Biochemist: What catches my eye at this site is a proline set within a strand of the target, with helices on either side of the groove lined by greasy residues. The target is FA core complex associated protein 24 from percomorph fish, part of the Fanconi anaemia DNA repair machinery. The binder is a nanobody. Here are the two starting sequences, with residues counted straight along each chain rather than by an antibody scheme.
Target: METKAPALLNAVPPHGHVIVSEKWRNSSLIQSLKGGGVKILFENELGVADFHLANKICILYVSECDIIAANSYKRKLVRYRNASSSFQKLVLVENTRLSEQYLSIVQKFVVFDLGLTLLPVSGQSEASQLITQIVSNEDYSTL
Starting binder: QVQLQESGGGLVQPGGSLRLSCAASGTDKFILALGWYRQAPGKERELVASIDYLGITLYAESVEGRFTISRDNVKNTLYLQMNSLKPEDTAMYYCRDQLRRSWGQGTQVTVSS

The predicted pose of the binder on its target:
Amino acid sequence: METKAPALLNAVPPHGHVIVSEKWRNSSLIQSLKGGGVKILFENELGVADFHLANKICILYVSECDIIAANSYKRKLVRYRNASSSFQKLVLVENTRLSEQYLSIVQKFVVFDLGLTLLPVSGQSEASQLITQIVSNEDYSTL
Amino acid sequence: QVQLQESGGGLVQPGGSLRLSCAASGTDKFILALGWYRQAPGKERELVASIDYLGITLYAESVEGRFTISRDNVKNTLYLQMNSLKPEDTAMYYCRDQLRRSWGQGTQVTVSS
């Protein structure tokens, strides 16, 4: 392949694998993915995204802390939407007792202002389950 | 390959109601996120309502309070109840599997006096 795009935006893992930003190495999310049979490839930096999946979906994870504490999560989401990529862009957002009051605001921003697909999760265990479902479902393609 | 089939469109007077259905077939897998879109002549397709695997819904401001999205996970069917219809709701309505980016063929809704 002679064409060069930012390496992290176009890195596609082998089937059954997920490329994961290094900051997740010791997380319960990664342990749960391994327990579900998903193979993990760590990368020092994927740019804005947290995960790259074999079916060319990339994922940005927006934690409860991101939502409660900061204006900066909106800036990160804008950078994610604007990043040049051949991947379908998915956002996972933590919907917890503490963050639920903001979920409607986050949903409207992500979905209507940014035009991205958003799935709520209660935490890293549910995020792991969704990622495993997406990776194992071959008809999620990026055509 | 997921196939989506919309139905329930038609001609209705302003203030009237319609219920759209979208049957999903071609997969035995659960669909994580579904949406209704509409496209009026000369305009771009726009999201009207969405519902996720948890049943959490989101609506465009123009339809909030008048439209209700719901799904039947057993039948793998998506619904849009449209009340208090206005002429500006006239459009072709499409359902979409958000992650597969699959579209139905659409069903026409026409609201005219």
That proline is P120. What surrounds it?

Structural biologist: In the modelled complex, the binder's CDR2 residues D52, Y53 and L54 all touch the target's P120. L58, further along CDR2, meets a helix carrying the target's Q107, K108, V111 and F112. L32 in CDR1 and L99 in CDR3 sit over other greasy target residues. Keep in mind that nothing here is measured: the structures are computed, and so is every effect on binding, judged from how a structure prediction model rates the interface.

Biochemist: The starting design is the first incumbent, then. Take L58W+R101Y. L58 touches the target's Q107, K108, V111 and F112, while R101 in CDR3 lies against the target's Q88. What does this variant do to the strength of the complex?

Structural biologist: It weakens it a great deal, by prediction, so the incumbent stays. W58 keeps Q107 and picks up L118, but loses K108, V111 and F112. Y101 still touches Q88. Tryptophan is probably too bulky for leucine's place, though the paired mutation means neither change can be blamed alone.

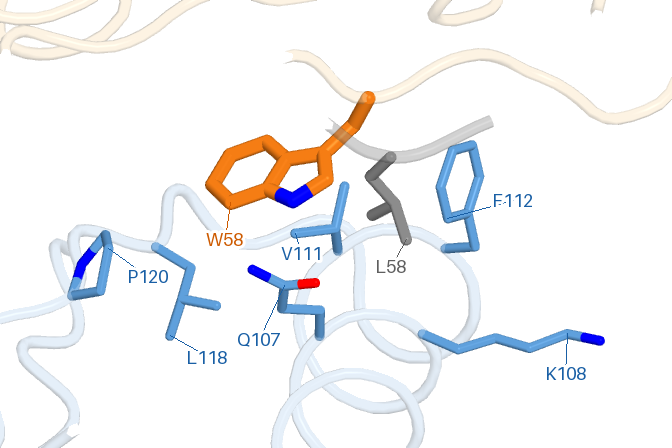
Close-up of L58W, with the old side chain in gray, the new one in orange and target residues, including Q107, V111, F112 and L118, in blue. These views use one predicted model apiece and draw its polar contacts as dashes; the discussion ignores those that don't recur across predictions.

Biochemist: Next is D52V+L99N. D52 touches the target's P120, and L99 sits against the target's I134 and Y140. After both mutations, does the binder bind the target more or less avidly?

Structural biologist: Far less avidly, the model suggests, and the incumbent is unchanged. The prediction doesn't settle on a trustworthy placement, so there are no new contacts to read. A polar asparagine in a greasy spot is a plausible problem, but D52V could be contributing as much.

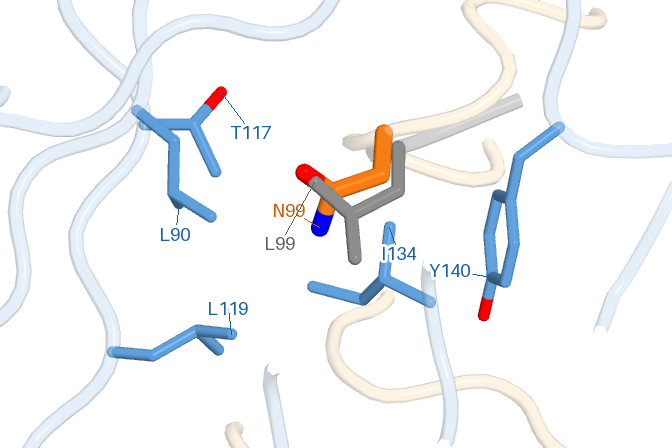
Close-up of L99N, with the variant laid onto the earlier design's pose and target residues L90, L119, I134 and Y140 drawn.

Biochemist: Now L99F alone, at that same CDR3 position against I134 and Y140. I hope you don't mind my asking, but does it reduce how well the binder holds onto the target?

Structural biologist: Yes, the predicted hold is reduced, plainly rather than drastically. The incumbent remains the starting design. F99 actually touches more of the target: I57, Q88, K89, L90, T117 and Y140. But the whole pose shifts, and the binder's D52 loses P120 while Y53 loses its hydrogen bond to P120's backbone. The larger aromatic ring may be gaining local contact at its neighbours' expense.

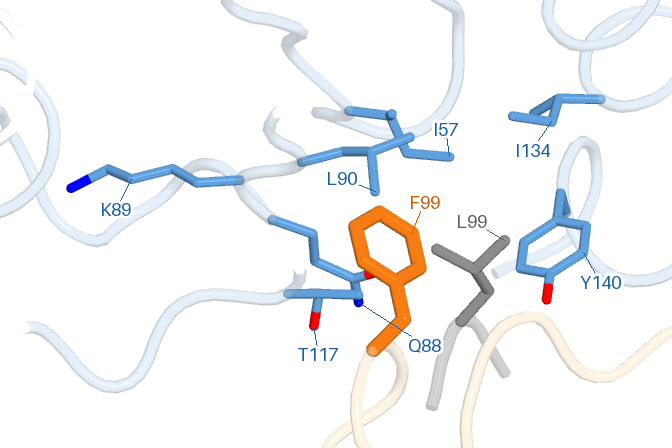
Close-up of L99F, with target residues I57, Q88, L90, T117, I134 and Y140 drawn.

Biochemist: Y53E+R100K comes next. Y53 touches the target's L119, E126 and L130, and hydrogen-bonds to E126 and to the backbone of P120. R100 in CDR3 touches D139 and Y140 and forms a salt bridge with D139. I was wondering whether you might tell me if this pair makes a weaker binder.

Structural biologist: Yes, a much weaker one as predicted, and the incumbent holds its place. E53 has only slight contact with the target's L130 and Q133. K100 still touches D139 and Y140, but without the salt bridge. An acid placed near the target's E126 probably invites repulsion, though R100K may share the blame.

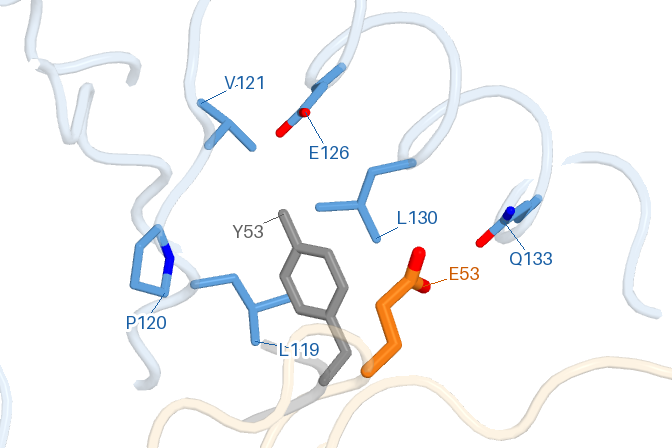
Close-up of Y53E, with target residues L119, P120, E126, L130 and Q133 drawn.

Biochemist: Over to CDR1, with K29S+F30I. K29 only grazes the target's N137, and F30 only grazes Y140. What does the pair do to the strength of the complex?

Structural biologist: It strengthens it, according to the prediction, by a clear margin. Both mutations carry forward in the new incumbent. S29 has light contact with the target's Q133 and N137, and I30 with Q133. Elsewhere, the backbone of the binder's L99 gains a hydrogen bond to Q88. Those contacts don't fully explain the gain, and the two mutations aren't separated.

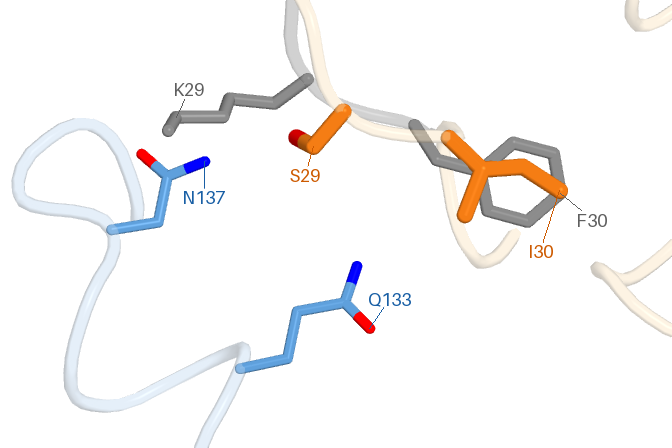
Close-up of K29S+F30I, with target residues Q133 and N137 drawn.

Biochemist: On that new background, Y53I. Y53 still touches L119, E126 and L130 and makes both hydrogen bonds, to E126 and to P120's backbone. After the mutation, does the binder bind more or less avidly?

Structural biologist: Much less avidly, it seems from the model, so the incumbent stays. I53 has only faint contact with L119, the pose moves, and the binder's D52 comes away from P120. Isoleucine is greasy enough, but its side chain has neither an aromatic ring nor a hydrogen-bonding group, which likely costs it here.

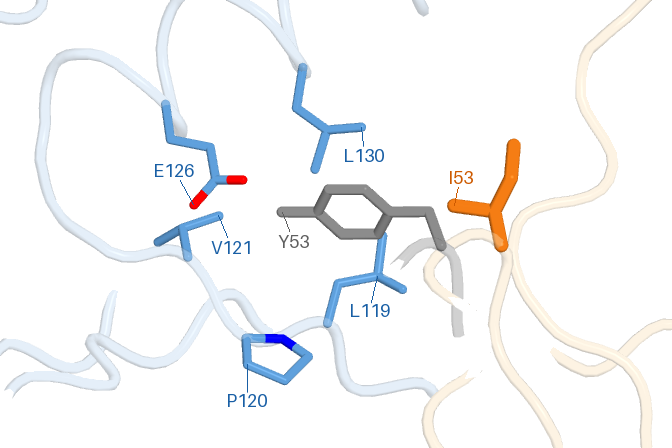
Close-up of Y53I, with target residues L119, P120, E126 and L130 drawn.

Biochemist: Then L54P+L99Y. L54 in CDR2 touches the target's P120. L99 now touches L90, L119, I134 and Y140, with its backbone bonded to Q88. Does this variant reduce how well the binder holds on?

Structural biologist: Yes, the hold is expected to be greatly reduced, and the incumbent is kept. No reliable placement emerges, so the new contacts can't be read. Proline restricts the backbone and tyrosine is bulkier than leucine; either might be responsible, and the pair can't tell us which.

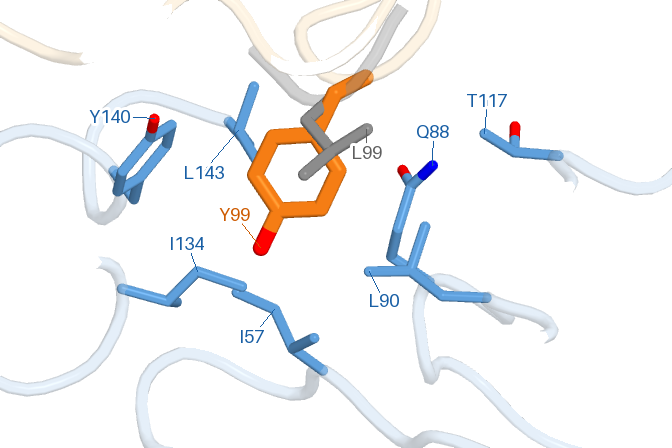
Close-up of L99Y, with target residues I57, Q88, L90, I134, Y140 and L143 drawn.

Biochemist: What about L32I in CDR1? L32 sits against the target's L119, L130, Q133 and I134. Might you tell me if so small a change makes a weaker binder?

Structural biologist: Yes, a far weaker one in the prediction, and the incumbent is untouched. I32 keeps L119, L130 and I134, swaps Q133 for Y140, and looks well buried on paper. The visible losses are next door: the binder's Y53 loses both hydrogen bonds, and D52 loses P120. Isoleucine's different branching may unsettle those neighbours.

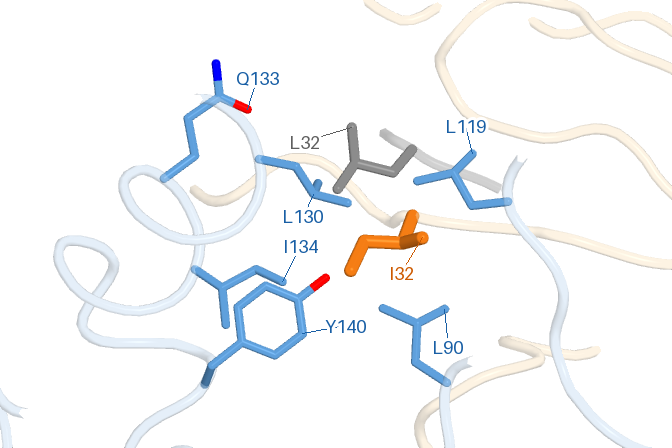
Close-up of L32I, with target residues L119, L130, Q133, I134 and Y140 drawn.

Biochemist: Back to the residue beside our proline, with D52L. D52 touches only P120. What does the mutation do to the strength of the complex?

Structural biologist: Weakens it severely, on the model's reckoning, so the incumbent stands. L52 leaves P120 and lies against the target's L130 instead. The binder's L32 and Y53 both lose L119, and Y53 also loses its bond to P120's backbone. Leucine trades a small charged group for a bulkier greasy one, which probably disturbs those neighbours.

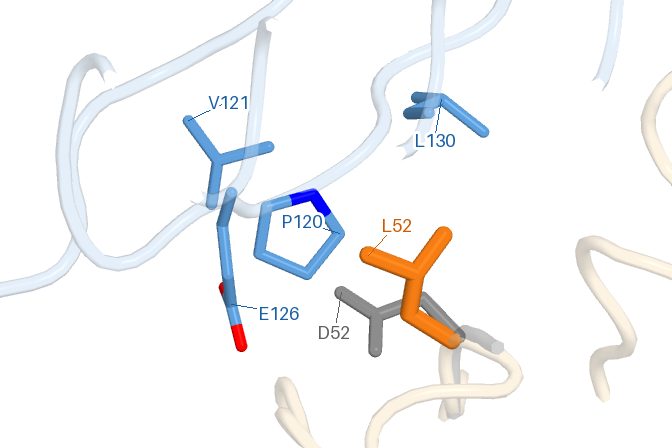
Close-up of D52L, with the old binder laid onto the new pose and target residues P120, V121, E126 and L130 drawn.

Biochemist: Y53T keeps a hydroxyl but drops the ring. Y53's contacts are as before: L119, E126 and L130, plus the two hydrogen bonds. Does the binder bind more or less avidly?

Structural biologist: Less avidly, as far as the prediction goes. It's a plain loss, and the incumbent doesn't change. T53 makes no lasting contact with the target, and the binder's D52 loses P120 as well. Threonine is probably just too small to replace tyrosine, hydroxyl or not.

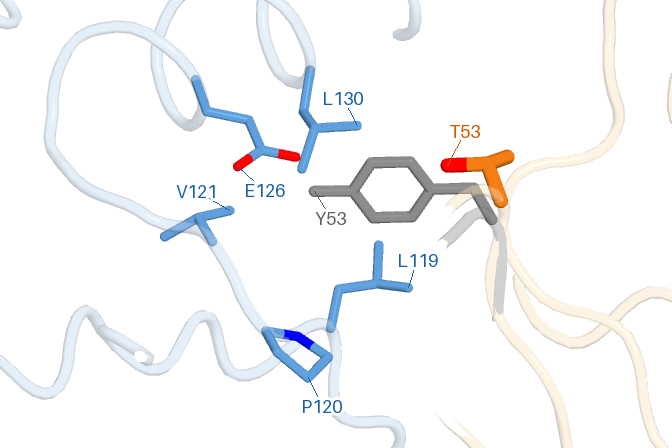
Close-up of Y53T, with target residues L119, P120, E126 and L130 drawn.

Biochemist: L58D puts an acid near the target's K108. In the incumbent, L58 touches Q107, V111 and F112. Does the mutation reduce the binder's hold?

Structural biologist: Yes, the modelled hold is plainly reduced, and the incumbent remains. D58 does form a salt bridge with K108, and it touches Q107 and F112, but it loses V111. The likely reason is that a charged group suits the greasy side of this helix poorly, and the salt bridge doesn't make up for it.

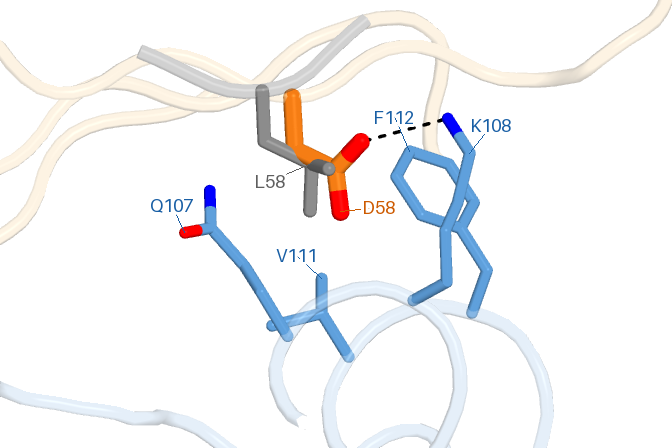
Close-up of L58D, with target residues Q107, K108, V111 and F112 drawn.

Biochemist: L32F next, replacing the leucine that meets L119, L130, Q133 and I134. Does it make this a weaker binder of the target?

Structural biologist: Yes, much weaker by the model's estimate, with no change of incumbent. F32 retains L119, L130 and I134. Once more the damage shows nearby: the binder's Y53 loses its bond to P120's backbone and its packing against E126, and D52 loses P120. The extra bulk of phenylalanine may be crowding them.

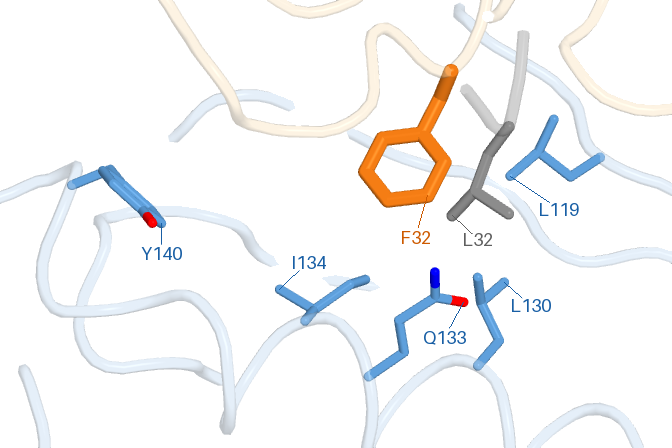
Close-up of L32F, with target residues L119, L130, Q133, I134 and Y140 drawn.

Biochemist: Now D52S+L99I. D52 touches P120; L99 touches L90, L119, I134 and Y140, with its backbone bonded to Q88. What does the pair do to the complex's strength?

Structural biologist: Nothing notable, by prediction, so the incumbent stays. S52 has slight contact with L119 and P120. I99 keeps the Q88 bond, L90, L119 and Y140, but not I134. Y53 loses its bond to P120's backbone. The contacts are mixed, and a gain from one mutation could be hiding a cost from the other.

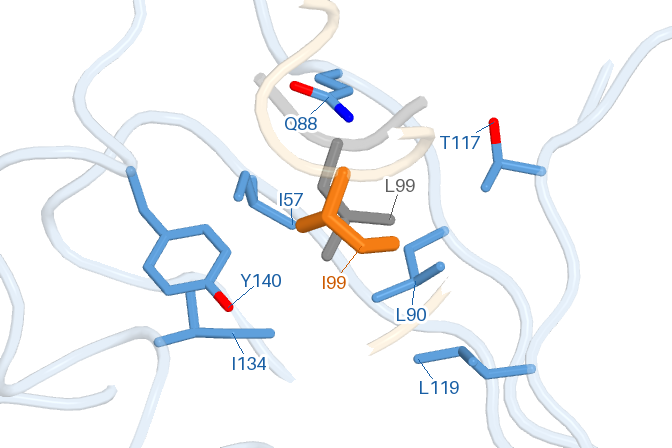
Close-up of L99I, with target residues Q88, L90, L119, I134 and Y140 drawn.

Biochemist: Y53K+L58F: Y53 has its usual contacts with L119, E126 and L130 and its two hydrogen bonds, and L58 touches Q107, V111 and F112. More or less avid?

Structural biologist: Far less avid, it appears from the prediction, and the incumbent is retained. K53 touches L130 and hydrogen-bonds to Q133, but loses both of tyrosine's bonds. F58 touches Q107, K108 and F112, not V111. Lysine's charge ought to suit the target's E126, yet no contact forms there; losing the aromatic ring is a likely cost, with L58F's share unknown.

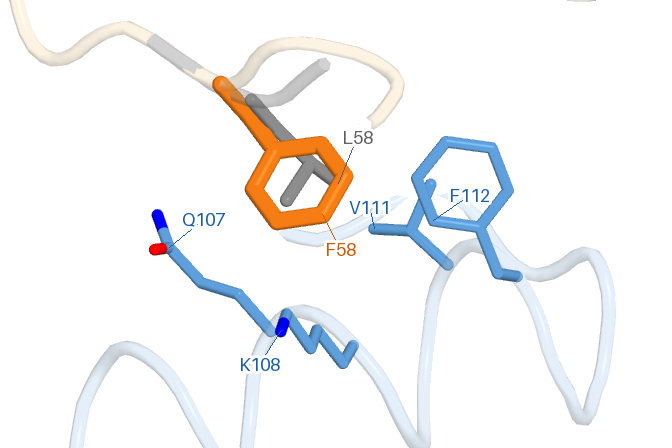
Close-up of L58F, with target residues Q107, K108, V111 and F112 drawn.

Biochemist: L99F again, this time on the current incumbent, where L99 touches L90, L119, I134 and Y140 and bonds to Q88 through its backbone. Does it reduce the hold?

Structural biologist: Yes, and the predicted drop is large, so the incumbent stands. F99 keeps the Q88 bond, L90 and Y140, and adds I57 and L143, but gives up L119 and I134. As on the starting design, the ring is probably too big to fit without disturbing the rest.

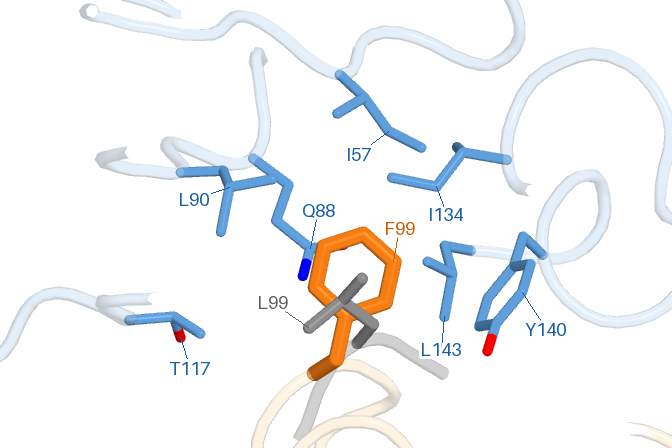
Close-up of L99F, with target residues I57, Q88, L90, I134, Y140 and L143 drawn.

Biochemist: And L99I by itself, from the same leucine with the same contacts? Might it make a weaker binder?

Structural biologist: Not weaker; clearly stronger, in the model's view. L99I joins K29S+F30I in the new incumbent. I99 keeps the Q88 bond, L90, L119 and Y140, losing only I134, and the backbone of the binder's I30 gains a bond to Q133. Isoleucine is as greasy as leucine and no larger, which may be why it fits. Since the D52S+L99I variant showed no such gain, D52S probably carries a cost.

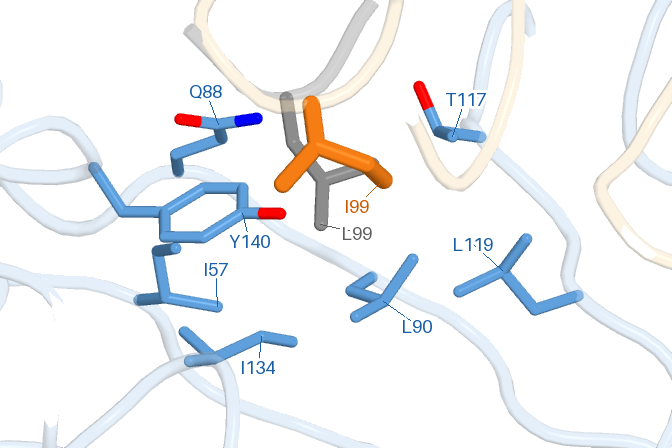
Close-up of L99I, with target residues Q88, L90, L119, I134 and Y140 drawn.

Biochemist: D52R, on that incumbent, reverses the charge beside P120, the one target residue D52 touches. What does it do to the strength of the complex?

Structural biologist: It weakens it, plainly, according to the prediction, and the incumbent stays. R52 gains contacts: L119, P120 and a hydrogen bond to L118's backbone. But the binder's L32 and Y53 both lose L119, and Y53 loses its bond to P120's backbone. The longer side chain seems to gain for itself what its neighbours give up.

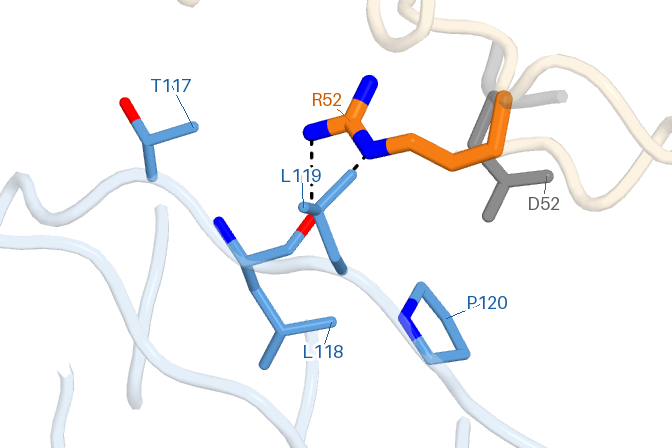
Close-up of D52R, with target residues L118, L119 and P120 drawn.

Biochemist: So which design finishes as the overall best?

Structural biologist: The one carrying K29S, F30I and L99I, predicted to bind far more strongly than the starting design. Whether it binds in reality is unknown.
Final binder: QVQLQESGGGLVQPGGSLRLSCAASGTDSIILALGWYRQAPGKERELVASIDYLGITLYAESVEGRFTISRDNVKNTLYLQMNSLKPEDTAMYYCRDQIRRSWGQGTQVTVSS

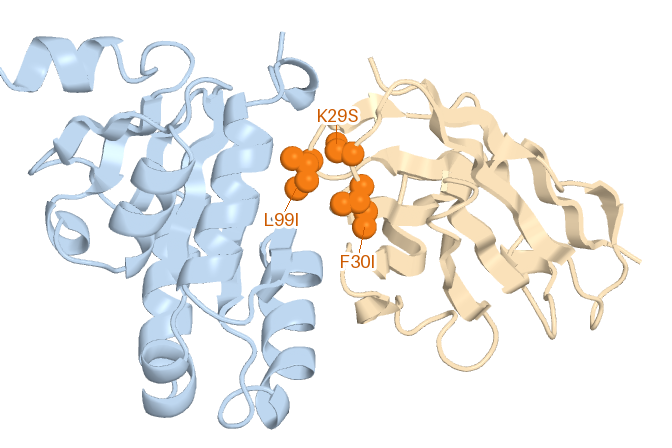
The whole final complex, with the target in pale blue, the binder in pale orange and the side chains that differ from the start as orange spheres.

Biochemist: What does this target want from a binder, then?

Structural biologist: Above all, the predictions favor a tyrosine at binder position 53, reaching the target's L119, E126, L130 and P120's backbone. Glutamate, isoleucine, threonine and lysine all fare worse there, though glutamate and lysine came with partners. Position 32 favors leucine specifically: isoleucine and phenylalanine keep most of its contacts and still lose badly.

Biochemist: And the other greasy positions?

Structural biologist: At 58, leucine is favored against V111 and F112. Aspartate loses even with a salt bridge to K108, and the tryptophan and phenylalanine variants, each paired, lose too. Position 99 favors a compact aliphatic side chain, isoleucine over leucine, near L90, L119 and Y140. Phenylalanine loses on both backgrounds; tyrosine and asparagine fail in pairs.

Biochemist: That leaves the neighbour of our proline.

Structural biologist: Position 52 favors a small acid. Leucine and arginine are worse, valine fails in a pair, and serine probably costs something. In CDR1, serine at 29 with isoleucine at 30 is favored, but only as a pair. R100, R101 and L54 were changed only alongside other residues, so their own worth is unsettled. The broad lesson is to avoid bulk or charge in the greasy spots, and to judge a mutation by what its neighbours lose as well as by what it touches.